# Designing a minibinder against KRAB-A domain-containing protein 2

The most distinctive feature of this site is a phenylalanine that the target shows on a helix, an oily aromatic patch in a surface otherwise rich in arginine and lysine. The target is KRAB-A domain-containing protein 2 from Protostomia, and the sequence used may be one domain of it. The structures and outcomes below are all computed, read from a model's interface score, and none was measured.

Target sequence: MDQADFEFKLRQTLEGKAENAVLQSTTQRDQLLEDLLKINSFGAKSTFDFNLKTRYEVLRVGNADRLIRRRKDPNEDEFKLIASLEEVFGIVKAAHEAIGHGGGKKTIAEVKKRWANITEEACYLFISICEHCHQKKSRKVSNCNRNRK

Starting binder, a 93-residue minibinder: GERLIEILEKLISQVEKEEIKSIGEEVLNKLKAGEEVEPENAGMTIEILISTIDLENPEFFEERGRDPEEFFIQVQNQKDLEYQIELVEELFQ

Computed backbone of the complex, before any changes:
Amino acid sequence: MDQADFEFKLRQTLEGKAENAVLQSTTQRDQLLEDLLKINSFGAKSTFDFNLKTRYEVLRVGNADRLIRRRKDPNEDEFKLIASLEEVFGIVKAAHEAIGHGGGKKTIAEVKKRWANITEEACYLFISICEHCHQKKSRKVSNCNRNRK
Amino acid sequence: GERLIEILEKLISQVEKEEIKSIGEEVLNKLKAGEEVEPENAGMTIEILISTIDLENPEFFEERGRDPEEFFIQVQNQKDLEYQIELVEELFQ
């Protein structure tokens, strides 16, 4: 499985969408986290600050501050992380493997348990290039021809 | 112009938090006075208002046939203020 190939194709699917959409580069996502930390310390001042506050929240997870989707109930324990574009491959791969290379809908559901901004399109893209699924599909056809016992 | 004024009036009327109403009213008042408002600022203001409505009235969007998360993604992914206005107009139809 080639992460670089996946990322190239994923970037192509984002072509023509707004650059400030919900899936951004690691640099951009980390800048939003830094901006929100400053807002938490000094208060929201600009329209940009208020806009950011309505979308996101900072949560301390272990020893790192993480950007999460804003929770409507601050007492809610569950949260969904905001992935960067470069993280998507690893996240989808881990989810797909955890469900035993199941179908696209199962992979999407597994990803959406913990991640707010990974699309169905990204999950289907991963599955379309997954060698495990292609080897499994290829073995079924080839085994039928090779196992003539 | 007048389409933006109309949707802002509708959105502001749905918000209870005075701080957020004031942000919307500032833009609305500039528009009514014929002052320039940058499209990006107007768009971010729309996003602030719709997000606040969802927090204050969790059923608002579903009562109008919209999934709030999908609606926010549609509005937030648009750099085009005209398209953002269209989405909000459809919400109130």

The phenylalanine is target F50. In the starting design, binder E19, I23 and I48 lay against it. Binder helix 3 also supplied N41, M44 and E47, which met target T47, N51 and R55, while D54 and L55 faced target K72. Binder helix 5 brought E69 to target R69, and I73, Q76 and N77 to the stretch around target A21, V22 and R55. Each round below tested edits on the working design, meaning the best design so far.

## 1. N41→Y/Q74→P/K79→E

The first round combined two helix edits, N41→Y and Q74→P, with K79→E in a loop. Together they were predicted to impair binding, so the starting design remained the working design. Y41 rested on target T47 where N41 had hydrogen-bonded to it, P74 gained contact with target A21, and E79 lost K79's contact with target A18. The pose shifted, and binder N77 lost its hold on target A21 and V22. Proline fits poorly inside a helix, which may have contributed, but the three effects cannot be separated.

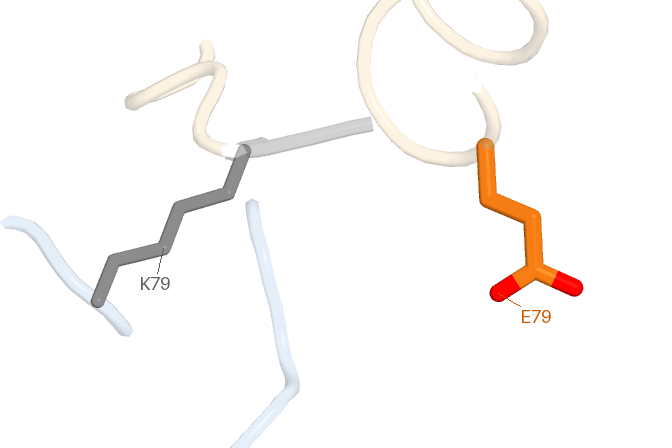
Close-up of K79→E with the old binder laid onto the new pose, the old side chain gray and the new one orange; target residues are blue in these close-ups, but none is near enough to be drawn here. Dashes in these pictures mark polar contacts in a single prediction; the text follows the consensus of the predictions, so the two can differ.

## 2. I23→Y/I48→P/K79→R

This round changed two helix isoleucines, I23→Y and I48→P, along with K79→R in the loop. By the score the result was far inferior, and the working design stood. I23 had covered target F50, and I48 had touched target T47, F50 and N51. The model could not place the variant reliably, so its new contacts cannot be read. Proline's disruption of helix 3 is a plausible cause, though not an isolated one.

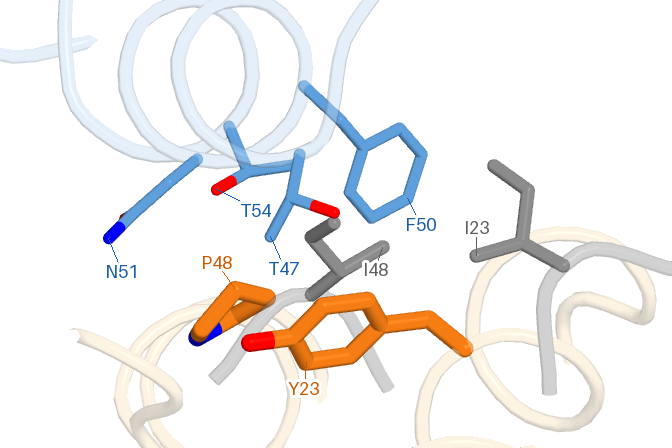
Close-up of I48→P and I23→Y, with target T47, F50, N51 and T54 drawn.

## 3. L55→F

A single edit near the end of helix 3, L55→F, was predicted to strengthen binding, and F55 entered the working design. L55 had leaned on target K72 alone; F55 reached both R70 and K72. The larger side chain probably covered more of this basic patch. Binder N77, elsewhere, also gained contact with target E19 and a hydrogen bond to the backbone of A21.

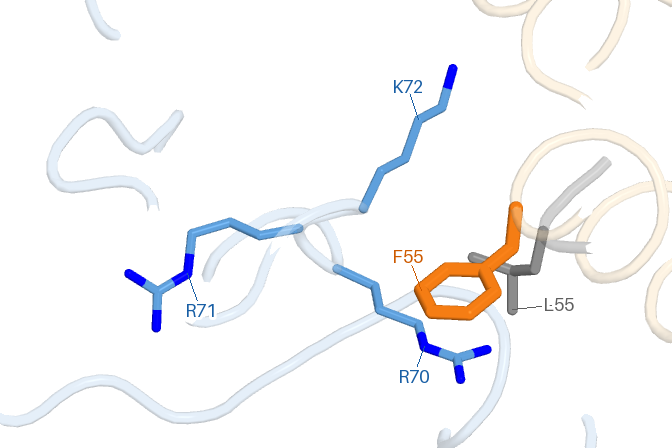
Close-up of L55→F, with target R70, R71 and K72 drawn.

## 4. P58→I

The loop edit P58→I had almost no predicted effect, and the working design kept P58. The proline had no steady target contact, whereas I58 lay against target K72. The pose moved as well: binder E69 and I73 gained contacts with target N117 and A21, while N41, Q76 and N77 lost contacts with T47, R55 and E19. The gains and losses may simply have offset one another.

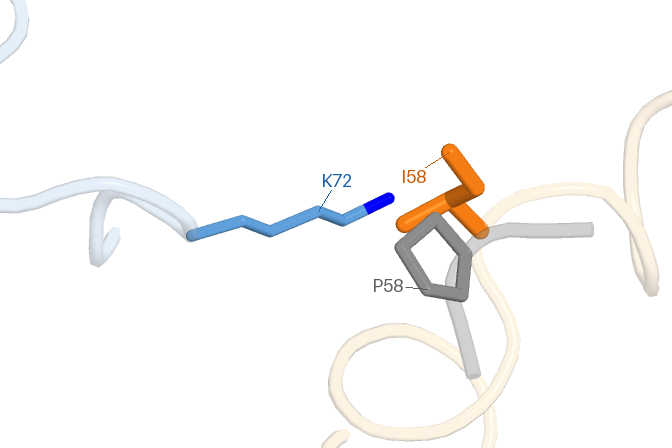
Close-up of P58→I, with target K72 drawn.

## 5. N41→L/F55→K/Q76→E

Three helix positions changed here: N41→L, F55→K and Q76→E. The predicted effect was strongly negative, and none was kept. L41 still touched target T47 but lost the hydrogen bond. K55 had no steady contact where F55 had covered target R70 and K72, and E76 gave up Q76's contacts with V22 and R55. The pose shifted, and the salt bridges from binder D54 to target K72 and from binder E69 to target R69 disappeared. Putting lysine's positive charge beside R70 and K72 was probably unfavorable, but the edits were not tested apart.

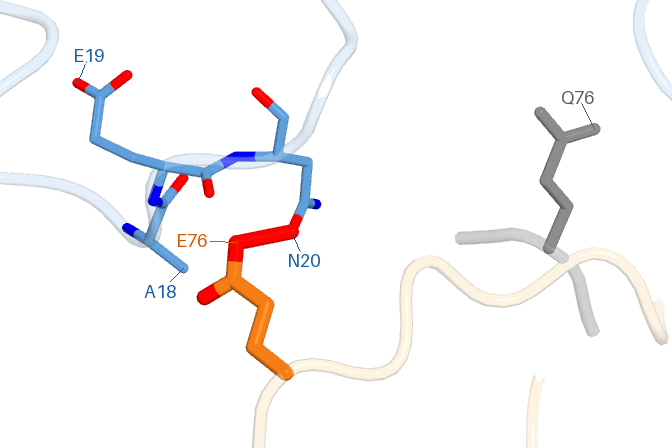
Close-up of Q76→E with the old binder laid onto the new pose, and target A18, E19 and N20 drawn.

## 6. E47→Q/R66→Y/E82→D

This round joined E47→Q in helix 3 to R66→Y and E82→D, two positions without steady target contact before or after. The set was expected to help, and all three edits were carried forward. Q47 kept the hydrogen bond to target N51. Binder Q76 gained a hydrogen bond to the backbone of target N20, and N77 formed a backbone-to-backbone one with A18, although other contacts of both residues were lost. Glutamine is close to glutamate in size and can still hydrogen-bond, which fits the retained contact. The contacts do not show which edit brought the gain.

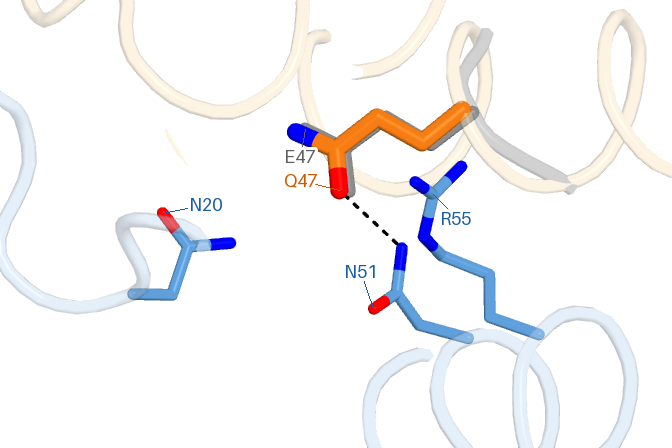
Close-up of E47→Q, with target N20, N51 and R55 drawn.

## 7. F55→L/E69→A/Q78→E

F55→L returned position 55 to its original residue, alongside E69→A in helix 5 and Q78→E in a loop. The trio was superior by the score and became part of the working design. L55 kept contact with target R70 but not K72. A69 lost the salt bridge to target R69, and residue 78 only grazed target A18 before and after. Binder Q76 now lay against target R55, and K79 against K17. Losing a salt bridge would not by itself suggest a gain, so the contacts leave this result largely unexplained.

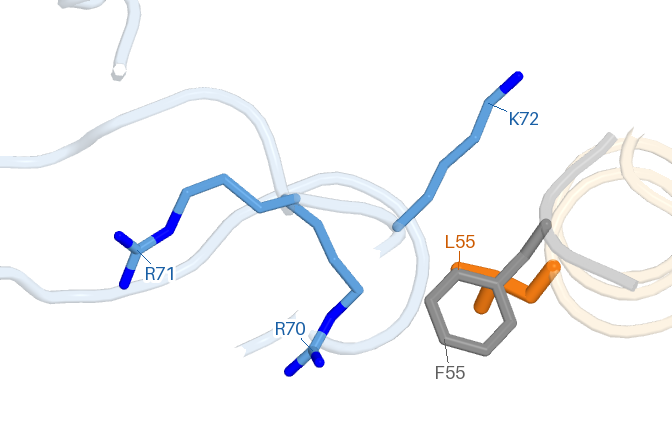
Close-up of F55→L, with target R70, R71 and K72 drawn.

## 8. Q76→I

One helix 5 edit, Q76→I, was tested alone. It was predicted to weaken binding severely, so Q76 stayed. This glutamine was by now a hub: it hydrogen-bonded to target R55, Y56 and the backbone of N20, and lay against A21, V22 and R55. No trustworthy pose emerged for the variant. Isoleucine's side chain cannot hydrogen-bond, which likely explains much of the loss.

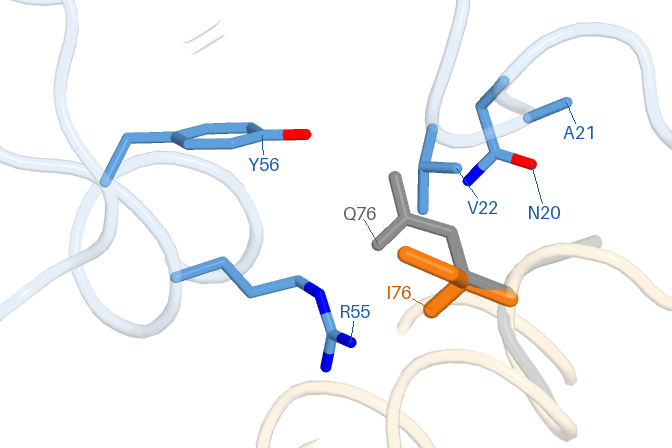
Close-up of Q76→I laid onto the earlier design's pose, with target N20, A21, V22, R55 and Y56 drawn.

## 9. L55→V/P58→K/E70→Q

The edits were L55→V in helix 3, P58→K in a loop and E70→Q in helix 5. They were expected to hurt badly, and the working design was unchanged. L55 had covered target R70, P58 had only brushed K72, and E70 had formed a salt bridge with K112. The new pose was too uncertain to interpret. Neutral glutamine cannot replace that salt bridge, a likely but unisolated part of the loss.

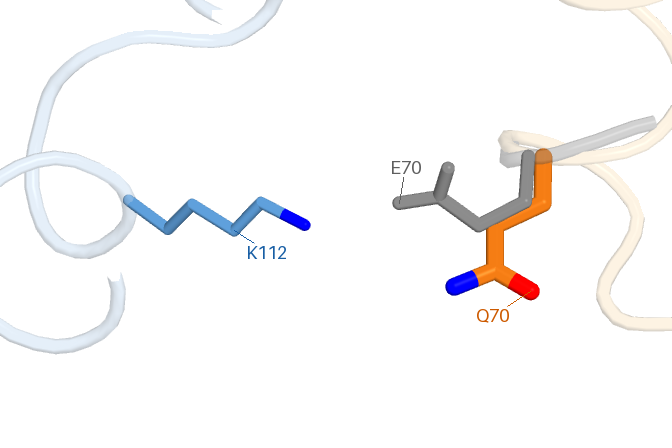
Close-up of E70→Q laid onto the earlier design's pose, with target K112 drawn.

## 10. T52→V/I73→L/Q76→E

This round paired T52→V in helix 3 with I73→L and Q76→E in helix 5. The predicted effect was negative, though less so than in the round before, and nothing was adopted. V52 and L73 kept their predecessors' contacts with target T54 and V22. E76 formed salt bridges with target R55 and R69, but lost the hydrogen bonds to Y56 and the N20 backbone and the contacts with A21 and V22. The new charge pairing apparently did not repay the lost network.

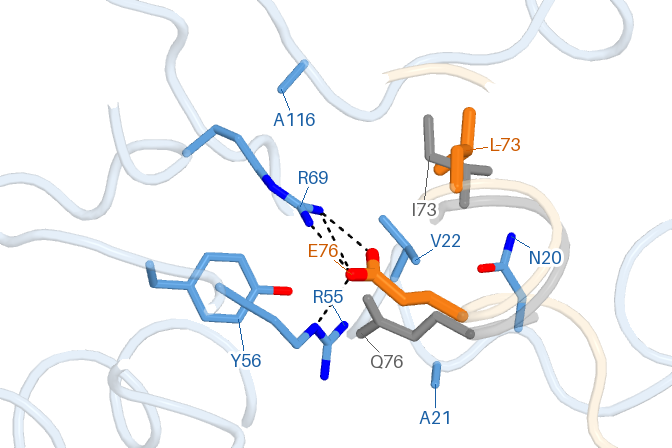
Close-up of Q76→E and I73→L, with target N20, A21, V22, R55, Y56, R69 and A116 drawn.

## 11. E40→P/Q76→V/K79→L

E40→P in helix 3 was combined with Q76→V in helix 5 and K79→L in the loop. Binding was predicted to suffer greatly, and the working design held. E40 had sat near target E19, a like charge, so its removal might have seemed harmless. Yet none of the three new residues kept a steady target contact, the pose shifted, and the salt bridge from binder E70 to target K112 was lost. Valine cannot make Q76's hydrogen bonds, a probable contributor.

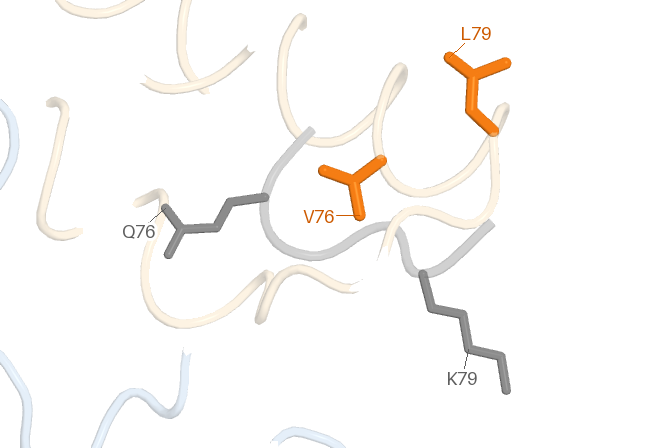
Close-up of Q76→V and K79→L with the old binder laid onto the new pose; no target residue is near enough to be drawn.

## 12. Q47→S

Q47→S, a lone edit in helix 3, was far inferior by the score, and Q47 was retained. Q47 had hydrogen-bonded to target N51 and lain along R55; S47 only grazed both. Binder M44 also lost its backbone hydrogen bond to N51, and Q76 its hydrogen bond to the N20 backbone. Serine is probably too short to span this gap.

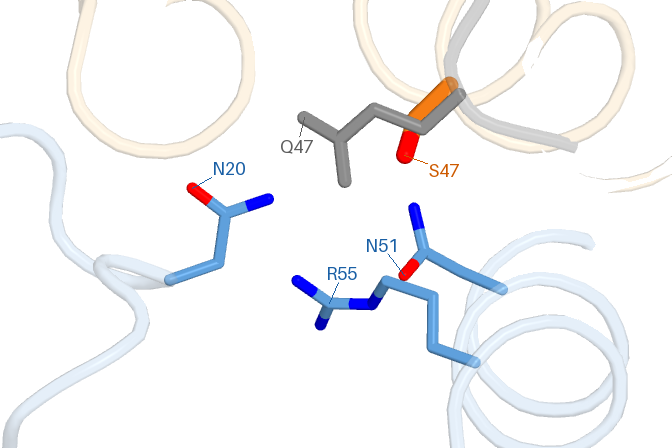
Close-up of Q47→S, with target N20, N51 and R55 drawn.

## 13. M44→F/E70→W/Q76→N

Three contact residues changed together: M44→F, E70→W and Q76→N. A large loss of binding was predicted, and all three were dropped. M44 had touched target T47, F48 and N51, E70 had paired with K112, and Q76 had held its network around R55. No dependable pose was found. Asparagine keeps glutamine's amide but is shorter, so reach may matter at position 76; this round cannot prove it.

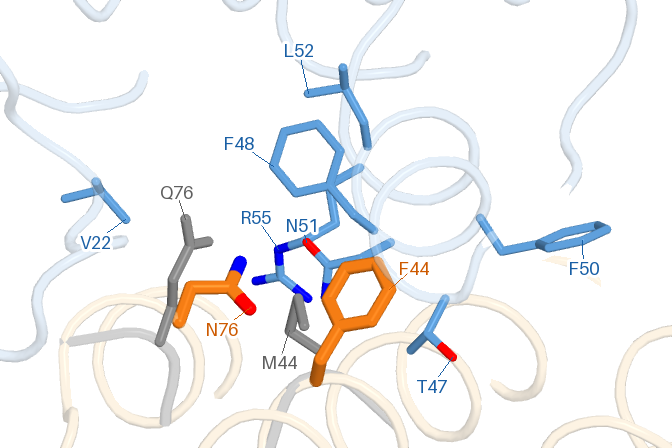
Close-up of Q76→N and M44→F laid onto the earlier design's pose, with target V22, T47, F48, F50, N51, L52 and R55 drawn.

## 14. I48→S

I48→S was tried by itself in helix 3. It was predicted to impair binding heavily, and I48 remained. The isoleucine had covered target T47, F50 and N51, while S48 touched only T54. Binder I20 gained contact with T54, but Q76 lost its hydrogen bond to Y56. Small, polar serine probably left the oily face of F50 poorly covered.

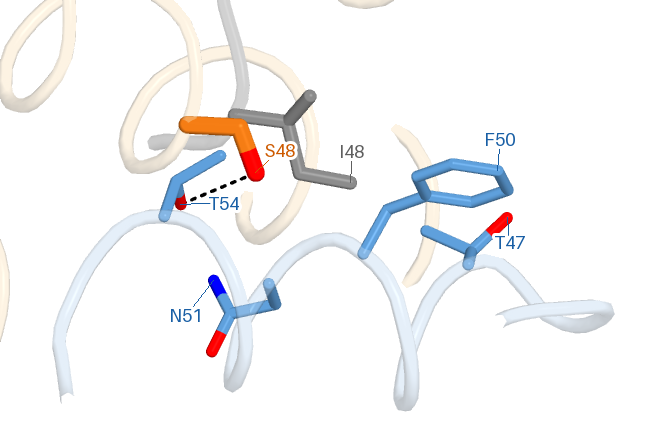
Close-up of I48→S, with target T47, F50, N51 and T54 drawn.

## 15. F72→R/N77→L/K79→Y

F72→R and N77→L in helix 5 were joined by K79→Y in the loop. The predicted effect was strongly negative, leaving the working design as it was. F72 had lightly met target R55, N77 had bonded to A18 and the V22 backbone, and K79 had lain against K17 and A18. The variant's placement was not reliable. Arginine at 72 would bring positive charge toward R55, one possible cause among three.

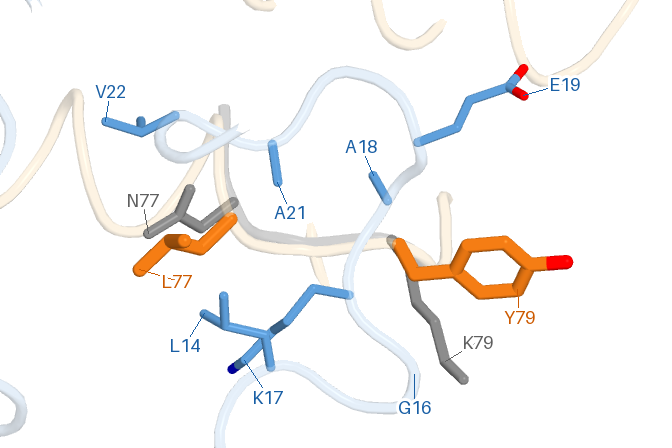
Close-up of N77→L and K79→Y, with target L14, G16, K17, A18, E19, A21 and V22 drawn.

## 16. T45→H/F72→Y/Q76→A

The last round set T45→H in helix 3 beside F72→Y and Q76→A in helix 5. It was expected to hurt by a wide margin, and the working design stood. T45 and F72 had made only light contact, with target T47 and R55, whereas Q76 had held its full network. The model again gave no pose worth reading. Alanine can neither reach as far nor hydrogen-bond through its side chain, so its part in the loss is likely but unproven.

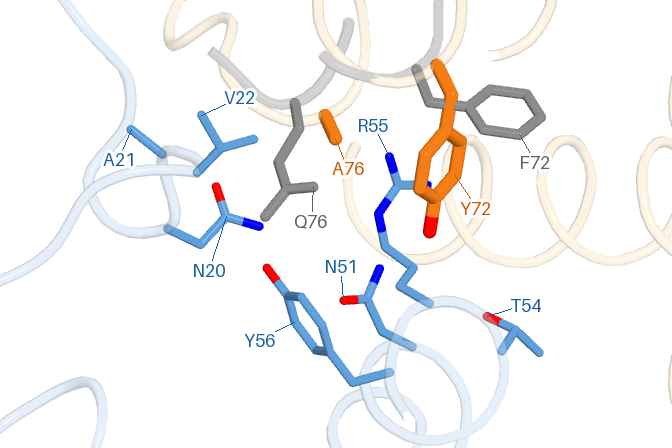
Close-up of Q76→A and F72→Y laid onto the earlier design's pose, with target N20, A21, V22, N51, T54, R55 and Y56 drawn.

## The final design

The overall best was the design from round 7, predicted to be far superior to the start. It carries E47→Q/R66→Y/E69→A/Q78→E/E82→D, with leucine back at position 55.

Final binder: GERLIEILEKLISQVEKEEIKSIGEEVLNKLKAGEEVEPENAGMTIQILISTIDLENPEFFEERGYDPAEFFIQVQNEKDLDYQIELVEELFQ

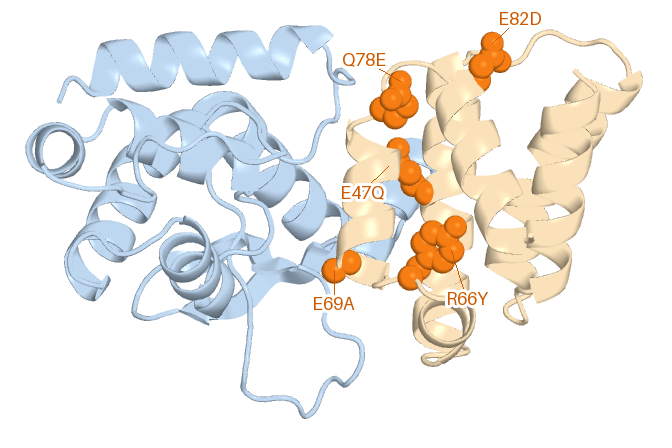
The whole final complex, target pale blue and binder pale orange, with the side chains that differ from the start shown as orange spheres.

## What this target wants from a binder

The clearest predictions came from single edits. They favored a greasy, branched side chain at binder 48 to cover target F50, and a long, neutral, hydrogen-bonding one at 47 to reach N51 and R55. At 76 they favored glutamine: isoleucine failed alone, and glutamate, valine, asparagine and alanine all fell short in company.

Position 55 seemed to want a sizeable hydrophobic residue beside target R70. Phenylalanine beat leucine alone, yet leucine returned within a better set; lysine and valine appeared only in losing sets. Position 58 tolerated isoleucine without benefit.

Other advice is less certain, because the edits came together. The predictions favored keeping N41, M44, E70 and N77, with E70's negative charge facing K112. They gave reason to avoid proline within the contact helices and added positive charge near R55, R70 and K72. Not every salt bridge proved essential, since the one from E69 to R69 was lost in a set that improved.